Biochemist: The target is bacterial L-2-amino-thiazoline-4-carboxylic acid hydrolase.

Target sequence: MTMLGNLNTILPEPVSDENEEVILDLLKRKVKGAAEIAVLLLNAMEERFGPEAREVVRQMGAGRSPTPRENAGEPESDLQEFCAQMEKNAAGSHTLERVTDEPDRIGYLFTRCLWAEAFLELGERELGLVMCASDKPTIKSHNPRLGFARTKMIMNGDDACDHVFFVEK

Starting minibinder: MDFEFSDEDYAEAKELAMELMKYMSENNGSSEEVAKYLLSSLEESDSEDEEEQMKKAIILLFAFLNFSKFFLMSPEEVFEYLSSFS

Computed backbone of the complex, before any changes:
């Protein structure tokens, strides 16, 4: 499945294949530009505050404690809602496929991540990992009874990300 | 050096990310111009406390990373962009 293929599954009308190159170029430029901005910010922080800035940024992703939204609902309903929205948001920067689809467990295989391509190309894998580290706190803040697991990461050189979102027992 | 981030810090991060998305959609600035815009928010702080300044910088970077991942271009925005070439 291609990124345009993923995008066309959620658009009101499919975009034709003749526009694929333009859309892909636009998506790549947007993601790379955003990654460059993050690197420029990190470099400015390091220049102002010294090399400790990189360590603090790394700790930010690892040490975040999520605060749940006040109106969290029933966990299975919240799981389905979260994953449906995540698929829409990810279509602009990822190629993904739902490989497990149960009321309390949804698994994905991500075979392309434009963020990983951008950060690795810029030589900033550790900053990219800060972005990846947000996946678990993000679903936890949506509903604290939801969980996240993965064993493979494109940012670490694997051929895919195997994200699983689930209701914790 | 360990930092703790409060609910207010994450709420501030979300507001900054939304402001950035609006800025980027209204402007065709380069990555450097957008970075300058973001960094100017840090310079508006009167704090002389280096640790507080670093915490604000981290919040800004986190806001940018966290919300950029999911808000650079929605399916609706792609559809509208392509429709403008019809």
């Amino acid at each position: 499945m291609t990124m345009l293929g993923n995008l066309n599954t959620i658009l009101p009308e499919p975009v034709s294949d003749e526009n694929e190159e333009v859309i892909l170029d636009l998506l790549k430029r947007k993601v790379k530009g955003a990654a460059e901005i993050a690197v420029l910010l990190l470099n400015a922080m390091e220049e102002r505050f010294g090399p400790e800035a990189r360590e603090v940024v790394r700790q930010m992703g690892a040490g975040r404690s999520p605060t749940p939204r006040e109106n969290a609902g029933e966990p299975e309903s919240d799981l389905q809602e979260f994953c449906a929205q995540m698929e829409k948001n990810a279509a602009g920067s990822h190629t993904l496929e739902r490989v497990t689809d149960e009321p309390d467990r949804i698994g994905y295989l991500f075979t392309r991540c434009l963020w990983a391509e951008a950060f690795l190309e810029l030589g900033e894998r550790e900053l990219g990992l800060v972005m990846c580290a947000s996946d678990k706190p993000t679903i936890k803040s949506h509903n604290p009874r939801l969980g996240f697991a993965r064993t493979k990461m494109i940012m670490n050189g694997d051929d895919a990300c195997d994200h699983v979102f689930f209701v914790e027992k | 050096m360990d930092f703790e981030f409060s609910d207010e810090d994450y709420a501030e991060a979300k507001e900054l990310a939304m402001e950035l998305m609006k800025y980027m959609s209204e402007n065709n600035g380069s990555s450097e111009e957008v970075a300058k815009y973001l960094l100017s928010s840090l310079e508006e702080s009167d704090s002389e406390d280096e640790e507080e300044q670093m915490k604000k910088a981290i919040i800004l970077l986190f806001a940018f990373l966290n919300f950029s991942k999911f808000f650079l271009m929605s399916p609706e925005e792609v559809f509208e962009y392509l429709s403008s070439f019809s």

Every structure and effect here is predicted, and none comes from a measurement.

What does F79Q/F85H, in the binder's helix 4, do?

Structural biologist: Predicted affinity rises, and this candidate becomes the parent sequence. Binder F79 only grazes target L11 and E13, whereas Q79 hydrogen-bonds to the E13 backbone. Binder H85 adds a faint contact with target V22. An amide plausibly suits this target loop's backbone, though the two substitutions cannot be separated.

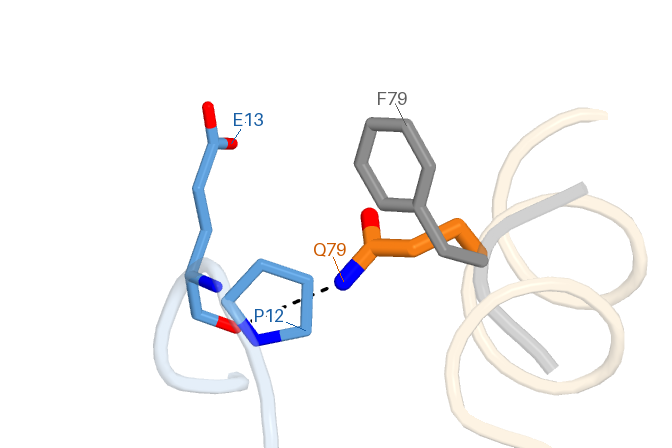
F79Q beside target P12 and E13, with the old binder overlaid on the new pose, the old side chain gray, the new orange and target residues blue. Throughout, dashed lines are the polar contacts of just the one model drawn; the text follows the consensus of the predictions, so the two can differ.

Biochemist: What about F5L/L72M/Y81F?

Structural biologist: It is inferior by the score. In the binder's loops, L5 keeps target M60, and M72 adds target W115. In helix 4, F81 still lies against target V22 and L26 but lacks the hydroxyl that bonds to R29, which may contribute to the decline.

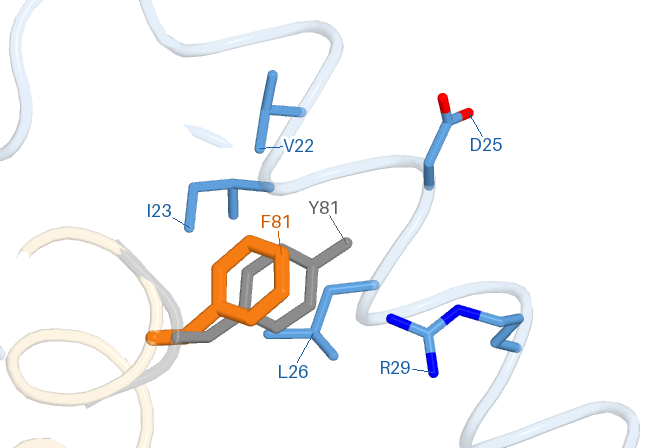
Y81F with target V22, I23, D25, L26 and R29.

Biochemist: And S31W/E50M/L72V?

Structural biologist: It is predicted to be tolerated, with no gain, so the parent sequence stays. Binder W31 in helix 2 meets target A34 and I37, and M50 in helix 3 settles against target F49. The shorter binder V72 lets go of target K30 and V31, so gains and losses may cancel.

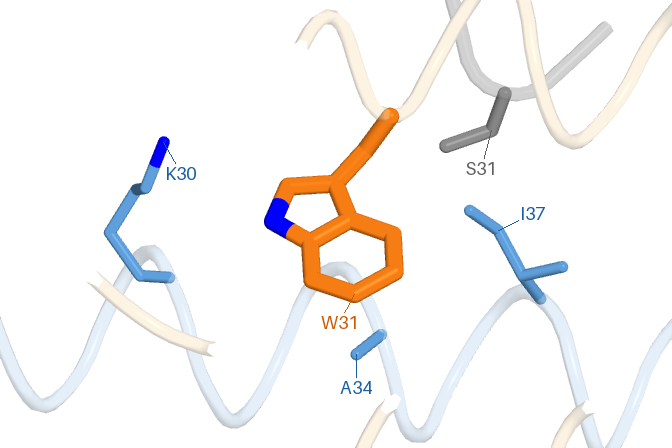
S31W, overlaid on the new pose, near target K30, A34 and I37.

Biochemist: How does E43A/L72Y/L82R fare?

Structural biologist: By the model, it is less likely to bind. Binder L82 in helix 4 nestles against target V15, N19 and I23, while arginine only brushes V15, perhaps because charge suits this largely nonpolar patch poorly. Binder Y72 leaves target K30 and V31 for I10 and N89, and A43 loses a marginal contact with target R48.

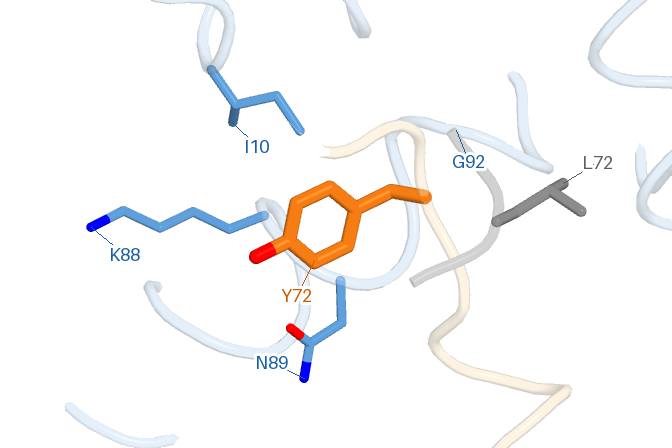
L72Y, overlaid on the new pose, with target I10, K88, N89 and G92.

Biochemist: What happens with L39F/E50D/F64N?

Structural biologist: Predicted affinity falls sharply. The model cannot place this binder reliably, so its new contacts are unknown. In the parent sequence, F64 in helix 3 covers target A34, I37, A38 and L41. A small polar asparagine should fit that hydrophobic surface badly, but added bulk at binder 39, beside target A44, or the shorter acid at binder 50 could also matter.

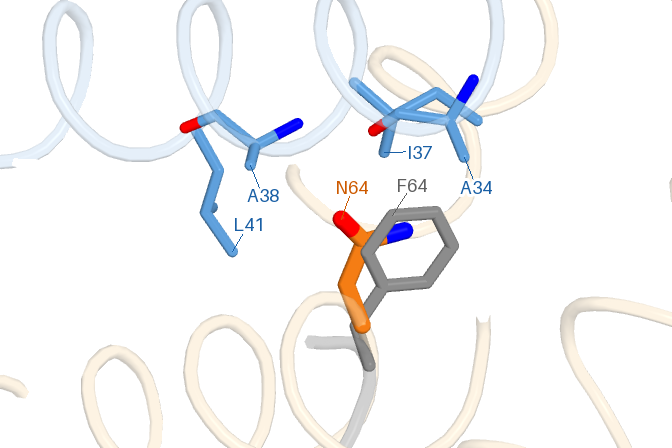
The F64N site with target A34, I37, A38 and L41.

Biochemist: What does D7P/V34I/F62G do?

Structural biologist: Predicted affinity is essentially unchanged, and the parent sequence stands. Binder P7 in helix 1 still skims target T67, and I34 in helix 2 keeps target I37. Glycine removes helix 3's contacts from F62 to target M60, G61 and V130. The contacts don't explain why there is no net cost.

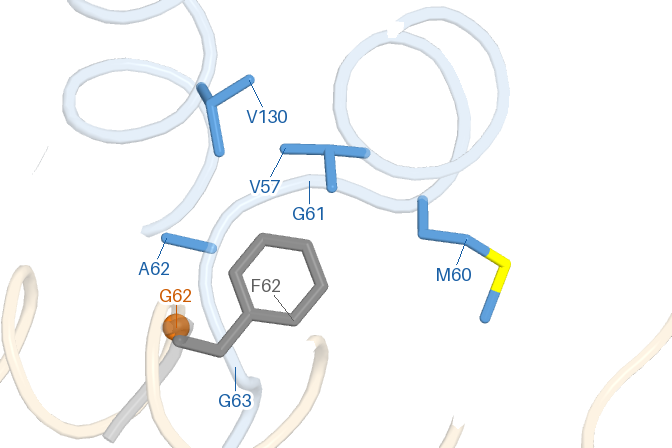
F62G near target V57, M60, G61 and V130.

Biochemist: And L39R/L42I/Y81A?

Structural biologist: It is level by the score and is not adopted. In binder helix 2, R39 exchanges packing against target A44 for a salt bridge to E47, and I42 reaches target A44 and R48. These may offset the small binder A81 losing target V22 and R29 while retaining L26.

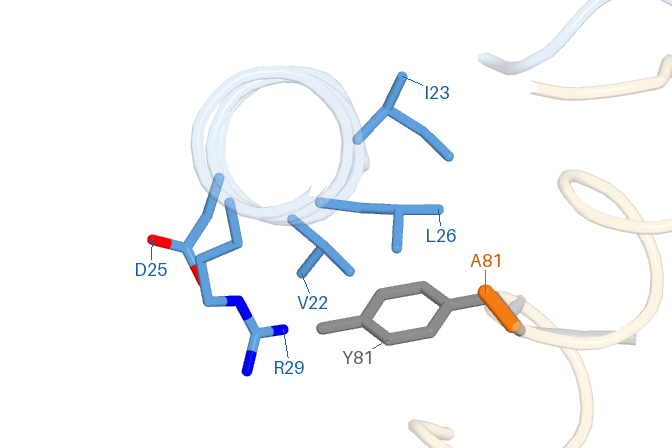
Y81A with target V22, I23, D25, L26 and R29.

Biochemist: What about I58T alone, in helix 3?

Structural biologist: That substitution is predicted to be advantageous and joins the parent sequence. Threonine keeps target V56 and M60 and adds V57. Elsewhere, binder D2 and the F3 backbone gain hydrogen bonds to target Q59, as does binder Y10 to the target M60 backbone. The smaller branched side chain may let neighbouring parts sit closer.

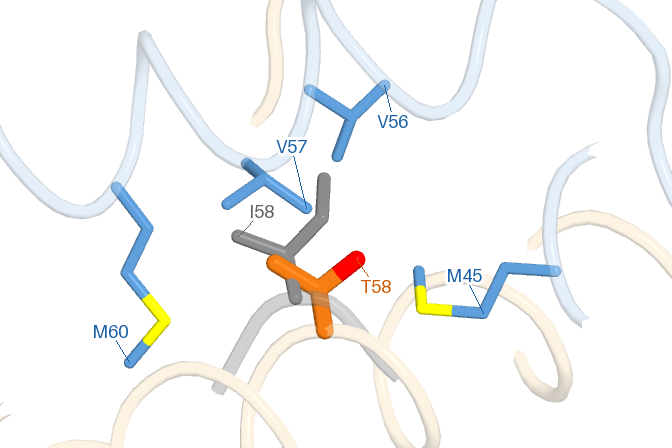
I58T among target M45, V56, V57 and M60.

Biochemist: How does L42Y/S68I/Y81L compare?

Structural biologist: It is superior by the score, and all three carry forward. In helix 3, binder S68 touches only target W115, while I68 also reaches A34 and M131, plausibly filling a hydrophobic hollow. Binder L81 keeps target L26 and trades V22 for K30, and Y42 just grazes target R48 and F49. No substitution can take sole credit.

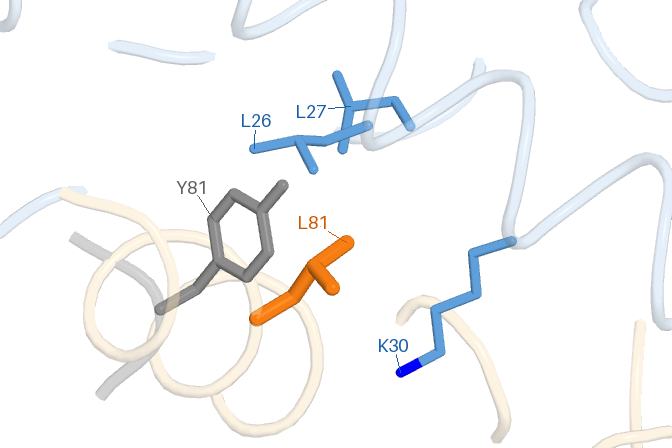
Y81L, overlaid on the new pose, beside target L26, L27 and K30.

Biochemist: What about I59L/F62G/F70G, all in helix 3?

Structural biologist: The combination is predicted to be damaging. Binder L59 loses target M60, G62 retains only a trace of contact, and G70 gives up target S134 and T138. Since F62G appears in an earlier tolerated candidate, the other substitutions, or two glycines loosening one helix, are likelier causes.

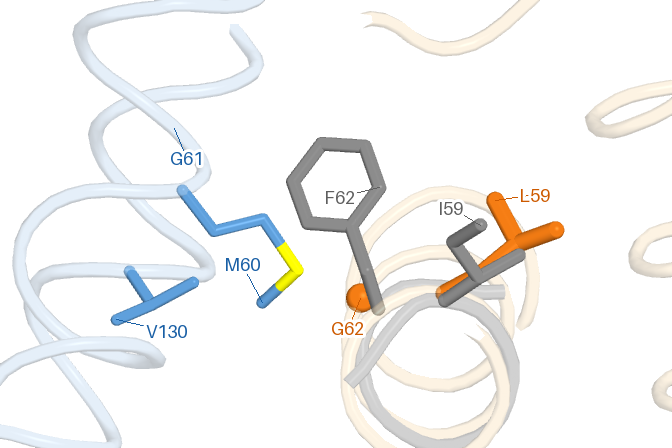
F62G and I59L with target M60, G61 and V130.

Biochemist: And M1F/E50Y/T58P?

Structural biologist: Predicted affinity falls. The binder's terminal F1 gains target E52, Y50 hydrogen-bonds to the target R48 backbone, and P58 keeps threonine's partners. However, binder Y10 and Q53 lose hydrogen bonds to target R64 and R48, respectively. Proline lacks a backbone amide hydrogen and may distort helix 3.

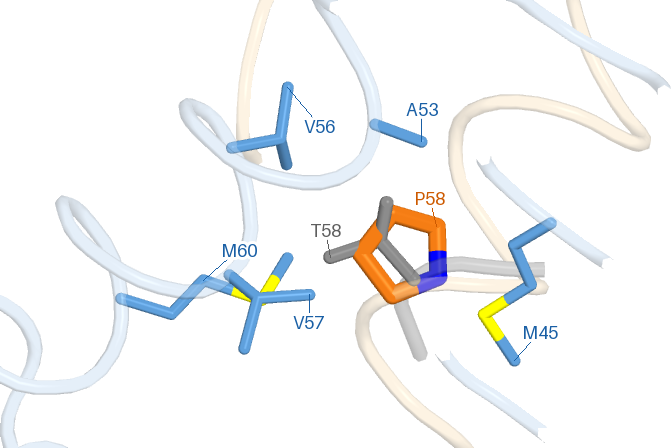
T58P among target M45, A53, V56, V57 and M60.

Biochemist: What comes of L39I/A57V/F64W?

Structural biologist: This candidate is less likely to bind, by the model. Binder I39 adds target A44, and V57 in helix 3 keeps target M45. Binder W64 loses target L41 but gains packing and a backbone hydrogen bond at A34. The contacts offer no clear explanation, though larger side chains could crowd this face.

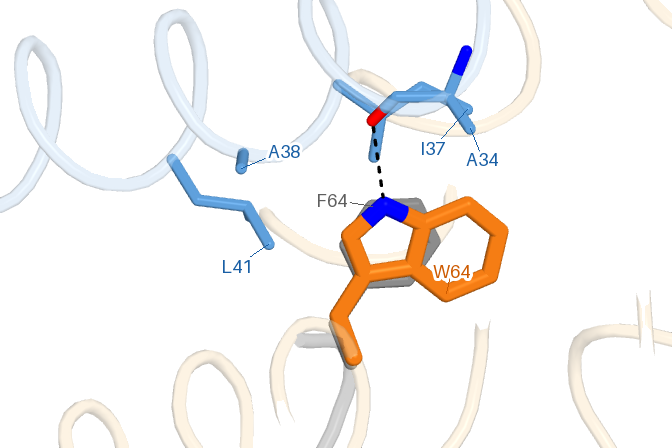
F64W against target A34, I37, A38 and L41.

Biochemist: What does F3L/Y42M/S74T do?

Structural biologist: Predicted affinity rises, making this the parent sequence. The substituted positions explain little: in the binder's loops, L3 keeps target V56 and T74 still skims target N89, while M42 has no stable partner. The benefit may be indirect, as binder N66 gains a hydrogen bond to target R64 and M73 reaches target G92.

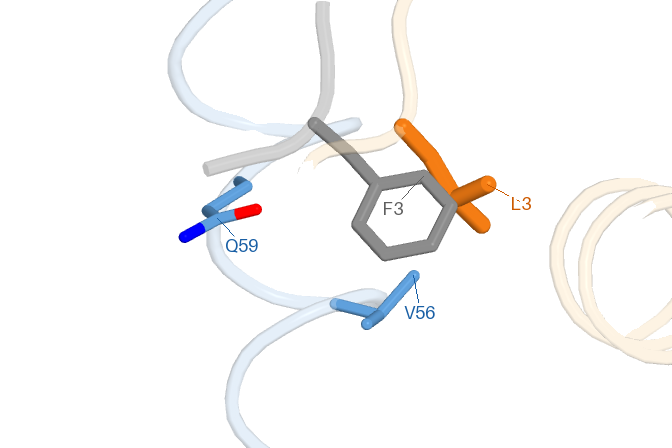
F3L beside target V56 and Q59.

Biochemist: And F62D by itself?

Structural biologist: By the score, it is inferior. Binder D62 keeps target M60, loses G61 and forms a salt bridge with R64. Meanwhile, binder Y10 in helix 1 loses its hydrogen bonds to the target M60 and R64 backbones. With glycine tolerated in one combination, I suspect the added charge more than the missing ring.

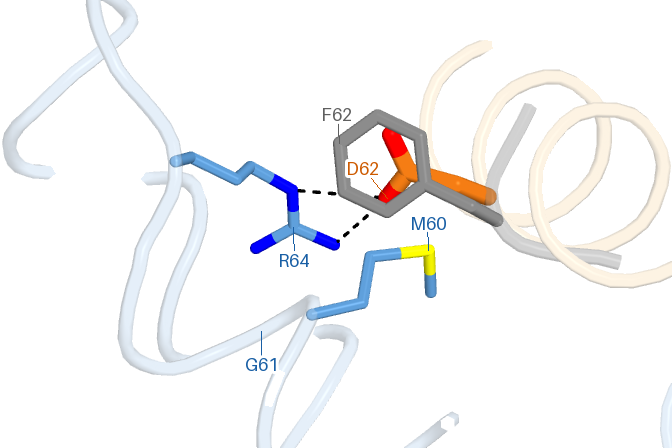
F62D with target M60, G61 and R64.

Biochemist: How about M18K/M54L/N66E?

Structural biologist: The model finds it more likely to bind, and it becomes the parent sequence. In helix 3, binder E66 turns the hydrogen bond with target R64 into a salt bridge, and L54 adds target V56 to F49 and A53. Either charge pairing or a snugger fit could help. Binder position 18, in helix 1, stays off the interface.

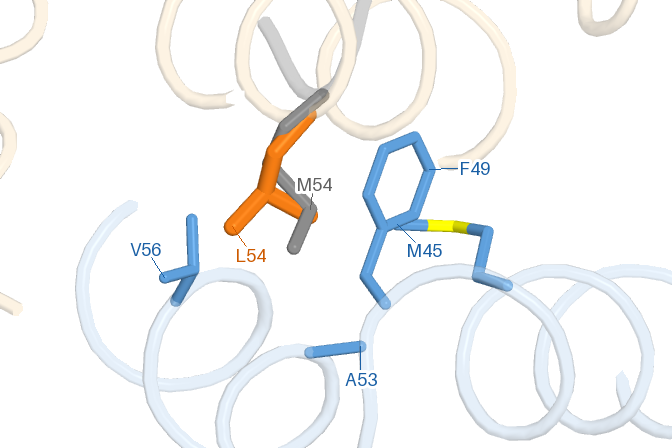
M54L among target M45, F49, A53 and V56.

Biochemist: What does L54F do at that same position?

Structural biologist: It is predicted to be damaging. The ring adds target M45 and E52, but binder M1 loses target E52, and binder F5 loses target V56 and M60. The extra bulk seems to displace the binder's N-terminal loop, so one residue's gain comes at its neighbours' expense.

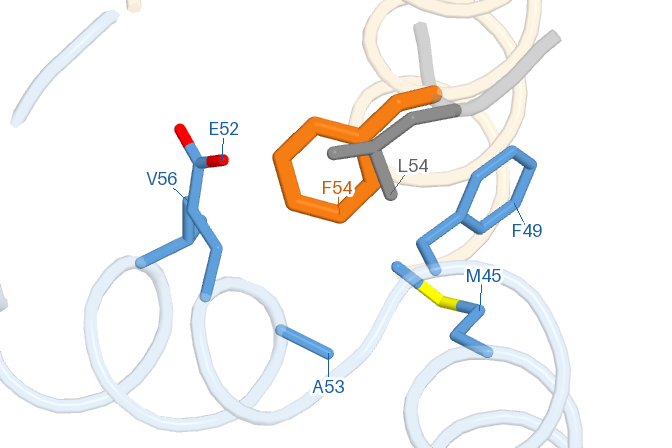
L54F with target M45, F49, E52, A53 and V56.

Biochemist: And Q79K, in helix 4?

Structural biologist: Predicted affinity falls steeply. In the parent sequence, Q79 now hydrogen-bonds to the target I10 backbone and rests against P12; lysine holds neither. Binder L65, F70 and M73 also lose target L127, T138 and V31, respectively, suggesting that the glutamine helps position a wider stretch of the binder.

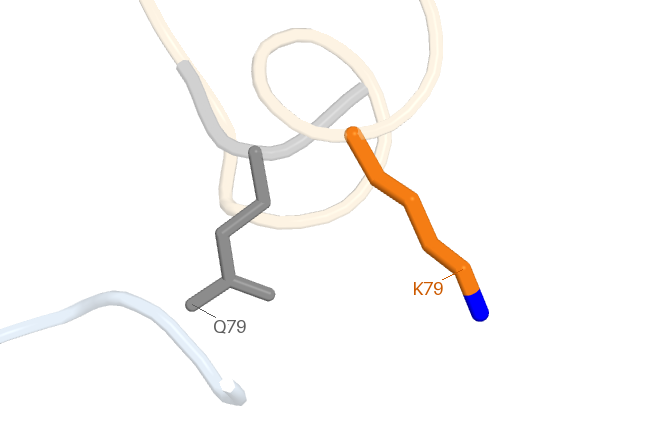
Q79K, overlaid on the new pose, with no target residue near enough to draw.

Biochemist: What about L3M/D9E/E43F?

Structural biologist: It is inferior by the score. Binder F43 in helix 2 gains packing against target R48 and F49, but M3 shifts from target V56 to M60, and E9 in helix 1 makes no lasting contact. Binder F5 loses target V56, and Y10 its bond to the target M60 backbone. This N-terminal rearrangement may outweigh the gain.

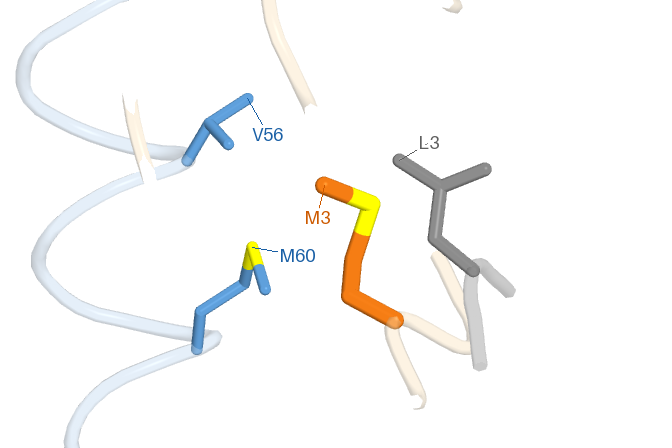
L3M, overlaid on the new pose, near target V56 and M60.

Biochemist: Which candidate is best overall?

Structural biologist: The one produced by M18K/M54L/N66E. It is far superior to the start by the score, with a confidently predicted interface, and carries F3L/M18K/L42M/M54L/I58T/N66E/S68I/S74T/F79Q/Y81L/F85H.

Final sequence: MDLEFSDEDYAEAKELAKELMKYMSENNGSSEEVAKYLLSSMEESDSEDEEEQLKKATILLFAFLEFIKFFLMTPEEVQELLSSHS

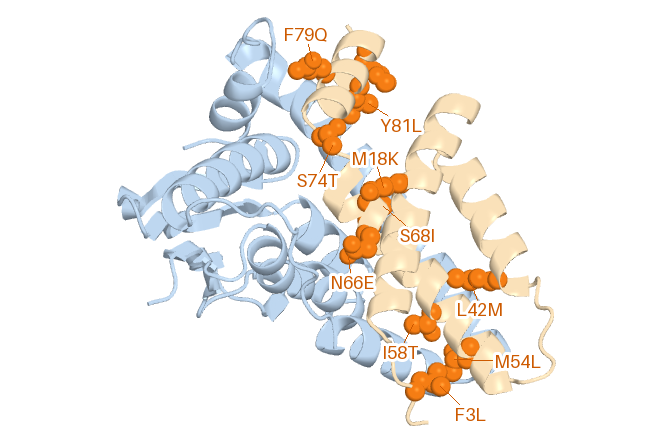
The whole final complex, with the target pale blue, the binder pale orange and side chains that differ from the start as orange spheres.

Biochemist: So what does this target want from a binder?

Structural biologist: The predictions favor a largely hydrophobic helix 3 with carefully sized side chains. Binder L54 and T58 fit around target V56, L61 and F64 cover target A38 and L41, and L65 and I68 meet target M131. Complementary charges line this face, with binder E66 pairing with target R64, and K69 with target D135.

On one flank, they favor binder L3, F5 and Y10 lying along target V56 to R64. On the other, they favor glutamine at binder 79 bonding to the target's loop backbone, with aliphatic residues at binder 72, 81 and 82 along target I23 to K30.

Single substitutions give the firmest guidance: threonine over isoleucine at binder 58, and avoiding phenylalanine at 54, aspartate at 62 and especially lysine at 79. Less certainly, because the evidence comes from combinations, the predictions disfavor asparagine or tryptophan at binder 64, arginine at 82, and proline or paired glycines in helix 3.